# Antibody substitutions against Caerostris chaoptin

The target is chaoptin, a leucine-rich repeat protein, from the spider Caerostris; the sequence may represent just one domain. The site spans neighbouring strands and their adjoining loops.

Target sequence: MGENLDVLELSGNQMEELPERAFANLQMLNSLDLENNRIRNIHPKAFEGIESSLEWLKLGDNELPSVPAQSLRRLRKLRQLDLRQNRIERIAEDDFRHYGRTLKFIYLQKNRLHTIEVNSLNELDSLVWLYLPSNQLSVAPYETFRAVLDTLQILDLHGECCIHDYREEKVTQISIKKCVSTLNFLVGYQLLHVKLSVL

Starting antibody Fv: VH: EVQLLQSGAELVRPGALVKLSCKASGFSLKDLTIHWVKQRPEQGLEWFGWIIPKSGVTIYDPKFQGKASITADTSSNTAYLQLSSLTSEDTAVYYCAGGFRFLFLIAYWGQGTSVTVSS VL: DVLMTQTPLSLPVSLGDQASISCRSSQSLFFDNDLDLLEWYLQKPGQSPKLLIYKVSNRFSGVPDRFSGSGSGTDFTLKISRVEAEDLGVYYCFQIMGESYTFGGGTKLEIK

In silico complex, binder last:
Amino acid sequence: MGENLDVLELSGNQMEELPERAFANLQMLNSLDLENNRIRNIHPKAFEGIESSLEWLKLGDNELPSVPAQSLRRLRKLRQLDLRQNRIERIAEDDFRHYGRTLKFIYLQKNRLHTIEVNSLNELDSLVWLYLPSNQLSVAPYETFRAVLDTLQILDLHGECCIHDYREEKVTQISIKKCVSTLNFLVGYQLLHVKLSVL
Amino acid sequence: EVQLLQSGAELVRPGALVKLSCKASGFSLKDLTIHWVKQRPEQGLEWFGWIIPKSGVTIYDPKFQGKASITADTSSNTAYLQLSSLTSEDTAVYYCAGGFRFLFLIAYWGQGTSVTVSS
Amino acid sequence: DVLMTQTPLSLPVSLGDQASISCRSSQSLFFDNDLDLLEWYLQKPGQSPKLLIYKVSNRFSGVPDRFSGSGSGTDFTLKISRVEAEDLGVYYCFQIMGESYTFGGGTKLEIK
Repeated sequence: MGENLDVLELSGNQMEELPERAFANLQMLNSLDLENNRIRNIHPKAFEGIESSLEWLKLGDNELPSVPAQSLRRLRKLRQLDLRQNRIERIAEDDFRHYGRTLKFIYLQKNRLHTIEVNSLNELDSLVWLYLPSNQLSVAPYETFRAVLDTLQILDLHGECCIHDYREEKVTQISIKKCVSTLNFLVGYQLLHVKLSVL
Repeated sequence: EVQLLQSGAELVRPGALVKLSCKASGFSLKDLTIHWVKQRPEQGLEWFGWIIPKSGVTIYDPKFQGKASITADTSSNTAYLQLSSLTSEDTAVYYCAGGFRFLFLIAYWGQGTSVTVSS
Repeated sequence: DVLMTQTPLSLPVSLGDQASISCRSSQSLFFDNDLDLLEWYLQKPGQSPKLLIYKVSNRFSGVPDRFSGSGSGTDFTLKISRVEAEDLGVYYCFQIMGESYTFGGGTKLEIK
């Protein structure tokens, strides 16, 4: 009898999957916390019934191998998506398709990301915060992030600058320099911060 | 150096509308995020919204949604706060404050605009 | 809503004393220390607030090294190793979490 429930906190359980229509009777649900479970699989229809109410989805500290895009596709009001501390290796071009226009906050830190596909961020028209540290990104091309640069307040790639093993010596300096020149505007948080501190 | 110059004090009636301005100098507004902060007499600071002037994207504290409208005009290098349906609870000093985009800090504060709502 | 609780509300000191101001969040920040977006501000009487510390422990340009910030999770601290007259005023912590931007209630640092 939780039809009027707007917040559901199920964090710290041992759920391994979300079945079809897992929350369908909670049609007023605004915020769903599934953090710190063992979720590996989310049925494509798991969020059926809450598409027009869900704004906050916390899936951090789970075992997801990818963005559960098929399950998220029909969400019309999603504003915050927390996917930190999962097993995600890649952001595919369609991972935010159809539901991304309302997203303002995306948390992807502490995954296994090595690739963000060039068009994957194109529908994120309202994105303000993007967190990516503690992944395995060796390249972060400007073209990938161009679509979101005008709305972003926060882009964090801490520790994810380009890693080039061109030459065993001085790789760290060269990689940092190359990341800065490739993402000069996007990693400008650290560079701009240094300049502001000196000013 | 970035400077934010706010419009002068306002004395207004309940139910009225007021529009406050915040003009940036020394830097382009396009490179800033502009925050608005309220401070009632003898009370603490209360953040209620920001804008990224380059895109017009805004975030509001839910308590101020419908009360406040934040806009910016990059051609005049000026951000605006419009307050509607004023009550005595809106009597306060209103600060605009700025940080550079992609930074987690609010480094540059306007001098504040006093708004007094009285019948 | 995230509630930021500062203690003490008033901190009387003698010049040269060490001062310690606490800020506690009502909610755990879902992020570890690398995402703790907490700032400290000083507002002197009749003035606008001034940034002291950002991201928990980083001093802003021009802030003396007698100011230090620390903490993680829900508990954060600002310390002043030797209080000077110019340090008097009201200190605010400021928390950024998603769409929640919250000042603490303030701590007045004043002379005994």

Numbering runs sequentially along each chain. All structures and binding outcomes here are computational estimates, with nothing measured. Each round modifies the best design so far, called the parent sequence. The starting Fv cannot be placed reliably on the target, so its contacts are unknown.

## CDR-H3 and the light-chain loops

Round 1 combines heavy-chain R101->Y in CDR-H3 with light-chain F31->R and D32->L in CDR-L1. The predicted effect is negative. Placement stays uncertain, leaving no contacts to explain why.

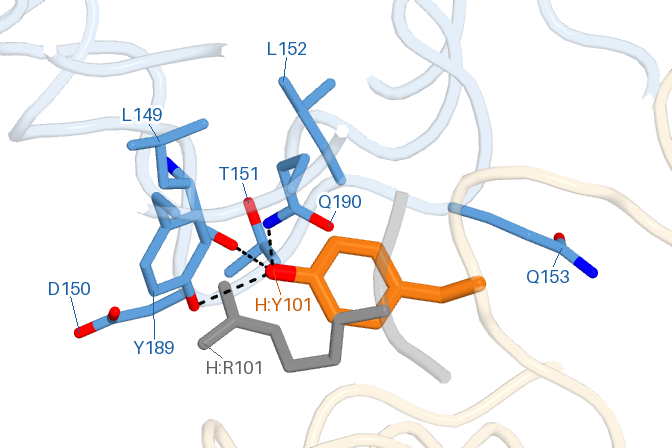
Heavy-chain R101->Y beside target D150, L152 and Q153, with the old side chain gray, the new one orange and target residues blue. The close-ups each come from a single predicted structure, whose polar contacts are dashed; the text counts only contacts that most of the models share.

Round 2 tries heavy-chain F102->Y, adding a hydroxyl, and light-chain Y101->R, adding a charge to CDR-L3. This variant is expected to be a weaker binder, and it also lacks a dependable pose.

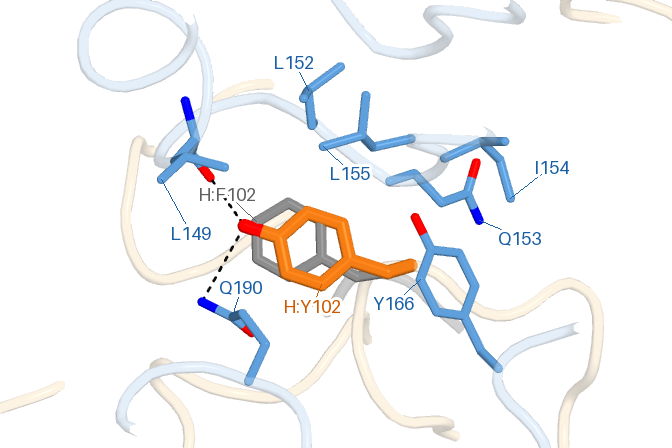
Heavy-chain F102->Y with target L152, Q153 and I154.

In round 3, heavy-chain R101->Y accompanies light-chain G98->W. The modelled interaction gets weaker, with the pose still unresolved. Both variants lacking heavy-chain R101 fare worse, but neither isolates that substitution.

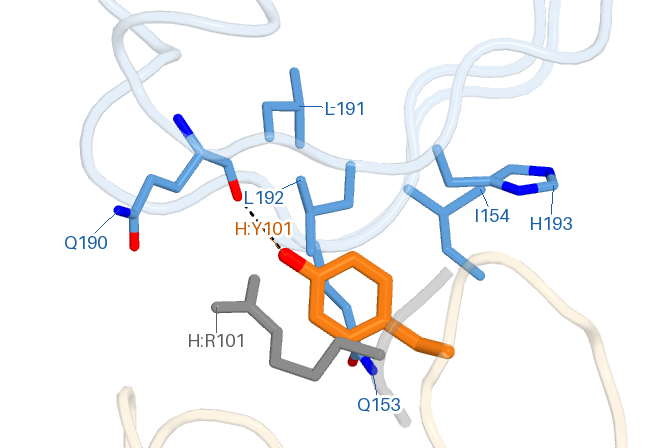
Heavy-chain R101->Y near target Q153, I154 and L192, with the old binder laid onto the new pose.

Round 4 pairs heavy-chain F100->D with light-chain M97->F. The predicted effect is positive, and both enter the parent sequence. A credible pose emerges, with heavy-chain D100 grazing target K195 and light-chain F97 grazing target W56. Such faint contacts explain little; either substitution might instead help shape its loop.

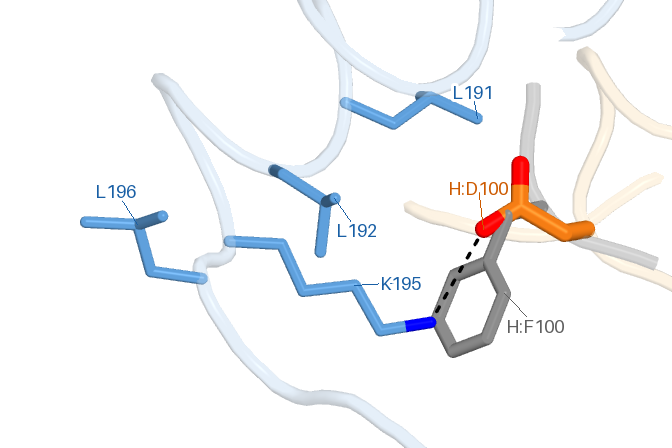
Heavy-chain F100->D with target L192, K195 and L196.

## CDR-L3 and the target's strands

Round 5 makes light-chain E99->L alone. The glutamate forms a salt bridge with target R79 and rests against F105. The modelled interaction gets much weaker. The pose becomes unreliable, suggesting that hydrophobic bulk cannot replace the charge pair.

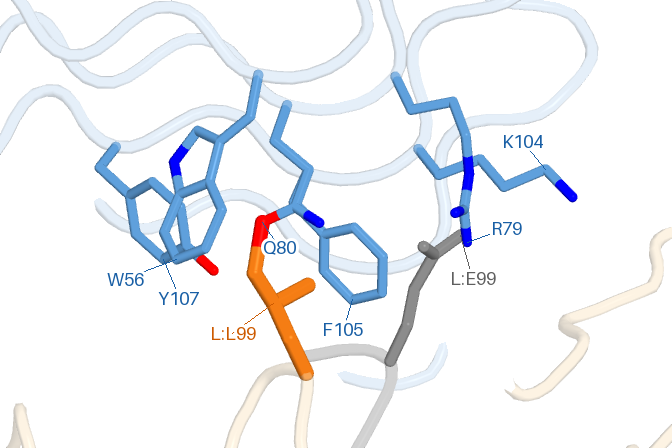
Light-chain E99->L with target R79, K104 and F105.

Round 6 introduces light-chain G98->S and Y101->K. The glycine lightly contacts target F105 and Y107, while the tyrosine skims Q153. A much weaker binder is expected. Placement is uncertain again, and those marginal contacts do not reveal which substitution is responsible.

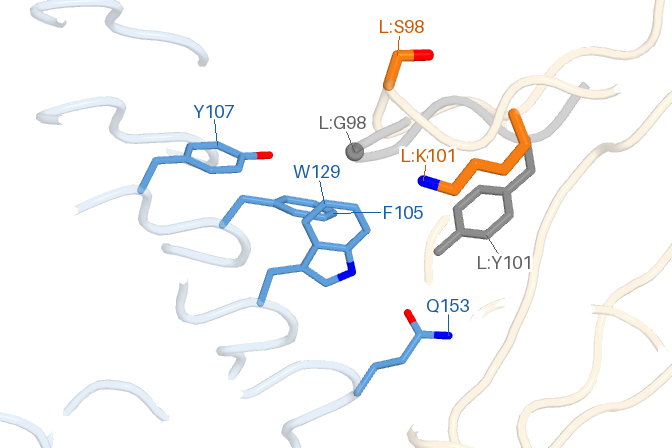
Light-chain G98->S and Y101->K with target F105, Y107 and Q153.

Round 7 tests light-chain E99->S, replacing the partner of target R79 and F105 with a small polar residue. The predicted effect is negative, and no reliable pose remains. Since leucine and serine both do worse, the negative charge probably matters, perhaps along with glutamate's reach.

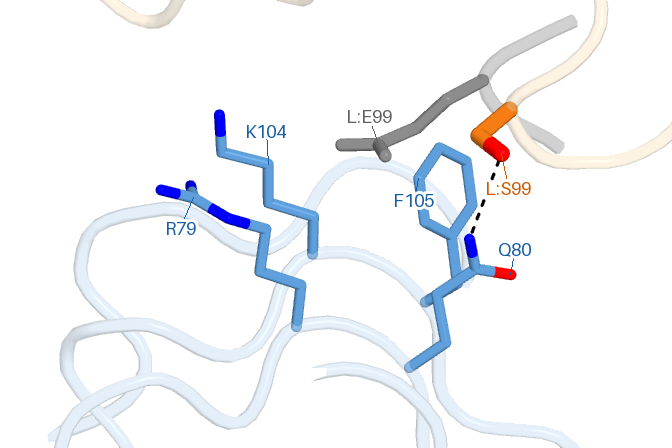
Light-chain E99->S with target R79, Q80 and F105.

## CDR-H2 and its neighbouring loops

Round 8 combines heavy-chain K54->R and V57->W. The lysine lies against target D150 and forms a salt bridge with it; the valine contacts T151. The modelled interaction weakens sharply, and the pose is no longer trustworthy. Arginine preserves the charge, so its different shape or the tryptophan's bulk may be the problem.

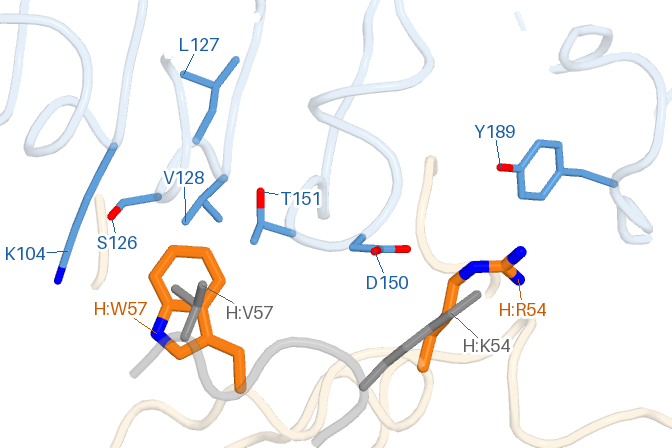
Heavy-chain K54->R and V57->W with target S126, D150 and T151.

Round 9 brings heavy-chain I52->R together with light-chain F31->V and Y101->W. The isoleucine brushes target D150, T151 and Q153, the phenylalanine sits against Y107, W129 and Y131, and the tyrosine skims Q153. The predicted effect is strongly negative. With no dependable pose, crowding and lost aromatic contact are only possible explanations.

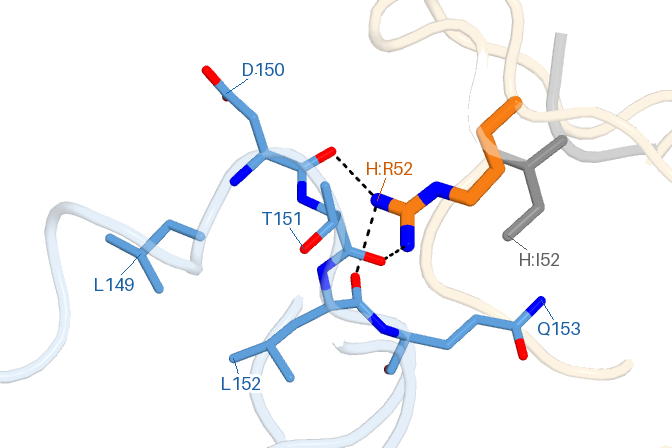
Heavy-chain I52->R with target D150, T151 and Q153.

## Around the target's aromatic patch

Round 10 makes heavy-chain V57->L with light-chain F31->L and G98->Q. The valine contacts target T151, the phenylalanine meets Y107, W129 and Y131, and the glycine just reaches F105 and Y107. This design is expected to be a much stronger binder and becomes the parent sequence.

In a shifted pose, light-chain Q98 lies against target F105, Y107 and W129 and hydrogen-bonds to Y107, while light-chain L31 only grazes R84. Heavy-chain L57 reaches target S126 as well as T151. Light-chain E99 gains a salt bridge with target K104, although heavy-chain T58 and R101 lose hydrogen bonds. Glutamine plausibly fills the space glycine leaves empty, but its contribution is not isolated.

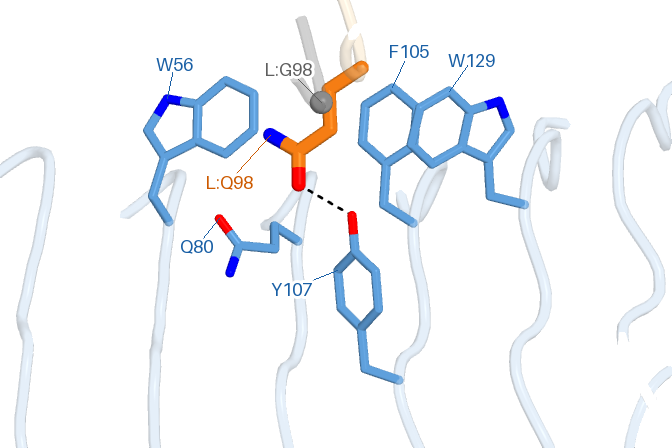
Light-chain G98->Q with target F105, Y107 and W129.

Round 11 enlarges a CDR-L1 residue that touches target W129, through light-chain L37->F. The modelled interaction gets weaker. The ring reaches target Y131 and I154 as well as W129, so the contacts do not explain the decline; it may fit awkwardly.

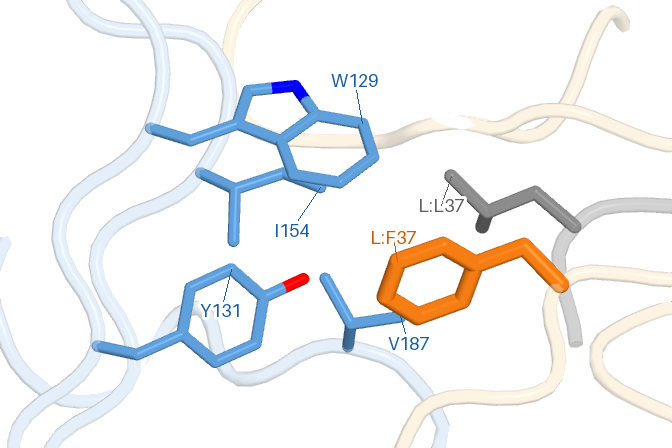
Light-chain L37->F with target W129, Y131 and I154.

Round 12 shrinks a CDR-H3 residue contacting target W129, Q153 and I154, through heavy-chain F104->L. The predicted effect is positive, so it joins the parent sequence. Leucine keeps Q153 and I154 but gives up W129 as the pose shifts. A smaller hydrophobic side chain may let the surrounding loops settle better.

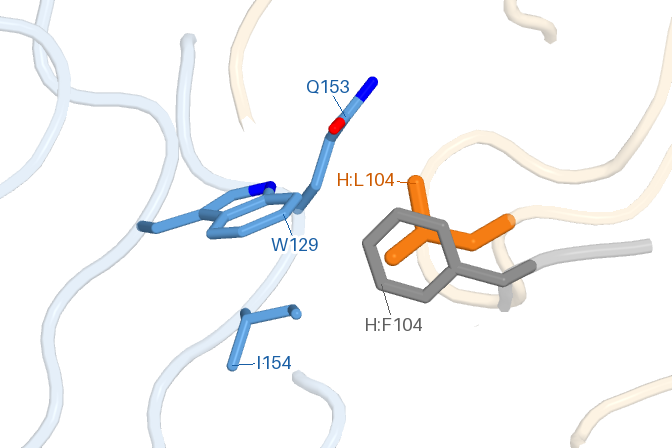
Heavy-chain F104->L with target W129, Q153 and I154.

## The interface rim and the central loops

Round 13 combines heavy-chain K30->R and D31->E, at CDR-H1 positions without consistent target contact, with light-chain F30->S, whose ring meets target W129. A much weaker binder is expected. None of the new residues engages the target steadily. The pose moves, separating heavy-chain F102 from target L152, light-chain L31 from R84, and light-chain L35 from Y131. Removing the ring is the likeliest cause, though it is not tested alone.

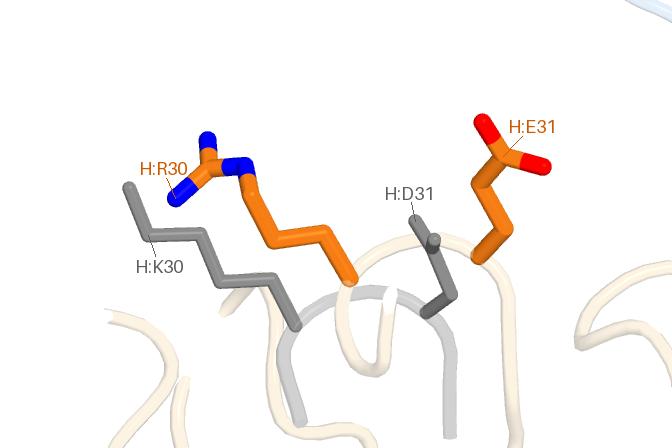
Heavy-chain K30->R and D31->E, with no target residue close enough to draw.

Round 14 makes heavy-chain T58->D with light-chain L35->I and Q98->G. The threonine grazes target K104, the leucine contacts Y131, and the glutamine now covers W56, F105, Y107 and W129, hydrogen-bonding to Y107. The modelled interaction gets much weaker. Aspartate still only grazes K104, isoleucine makes no steady contact, and glycine keeps faint contacts without the hydrogen bond. The shifted pose trades other contacts, including a gain of target D82 and R84 by light-chain F30. The result fits an important role for the glutamine, but L35->I could also contribute.

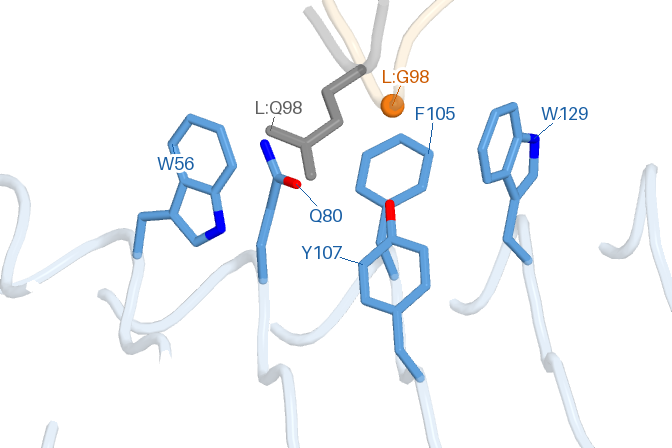
Light-chain Q98->G with target W56, F105, Y107 and W129.

Round 15 introduces heavy-chain L57->Y, F102->P and L104->D. The old residues contact, respectively, target S126 and T151; L152, Q153 and L192; and Q153 and I154. The predicted effect is strongly negative. In the altered pose, tyrosine meets target V128, proline meets L155 and V187, and aspartate hydrogen-bonds to Q153 but loses I154. Proline may distort CDR-H3, and a carboxylate probably suits this partly hydrophobic surface poorly.

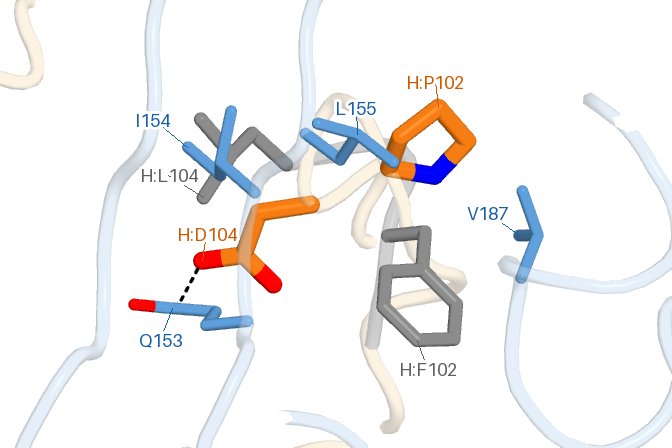
Heavy-chain F102->P and L104->D near target Q153, I154, L155 and V187, with the old binder laid onto the new pose.

Round 16 combines heavy-chain D31->E, L32->Y and S55->A. The first two positions lack steady target contact, while the serine rests against target D150. The modelled interaction gets stronger, and all three substitutions are kept. Alanine still contacts D150 and the CDR-H1 residues remain unengaged, so the contacts offer no clear explanation.

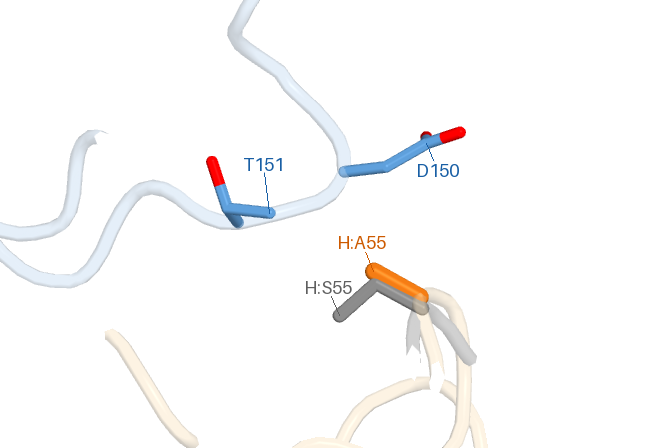
Heavy-chain S55->A with target D150 and T151.

## What this target wants from a binder

The round 16 design is the best overall, with a confidently modelled interface and much stronger predicted binding than the start. It carries the substitutions from rounds 4, 10, 12 and 16.

Final Fv: VH: EVQLLQSGAELVRPGALVKLSCKASGFSLKEYTIHWVKQRPEQGLEWFGWIIPKAGLTIYDPKFQGKASITADTSSNTAYLQLSSLTSEDTAVYYCAGGDRFLLLIAYWGQGTSVTVSS VL: DVLMTQTPLSLPVSLGDQASISCRSSQSLFLDNDLDLLEWYLQKPGQSPKLLIYKVSNRFSGVPDRFSGSGSGTDFTLKISRVEAEDLGVYYCFQIFQESYTFGGGTKLEIK

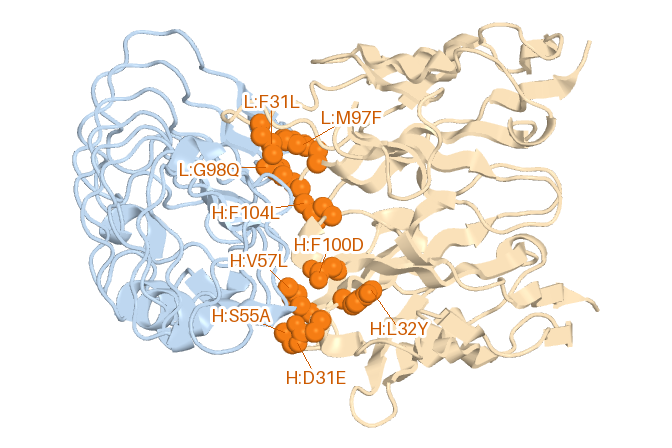
The whole final complex, with the target pale blue, the binder pale orange and side chains that differ from the start as orange spheres.

The predictions favor an acidic light-chain E99 between target R79 and K104. Next to it, light-chain Q98 offers both surface contact with the target's aromatic patch and a hydrogen bond to Y107. Aliphatic light-chain L31, L37 and I96 surround target W129.

On the heavy chain, the favored design pairs a basic K54 with target D150, and uses R101 to hydrogen-bond to the backbone of target L149 and L152. Heavy-chain T33 hydrogen-bonds to target Q153. Hydrophobic heavy-chain I52, L57, F102 and L104 cover the target's T151 to I154 stretch.

Single substitutions argue against neutralizing light-chain E99 and against phenylalanine at light-chain 37 or heavy-chain 104, where leucine is predicted to do better despite touching less. Combined substitutions suggest, less firmly, avoiding bulky aromatics at heavy-chain 57, proline or aspartate at heavy-chain 102 and 104 respectively, and loss of the light-chain F30 ring.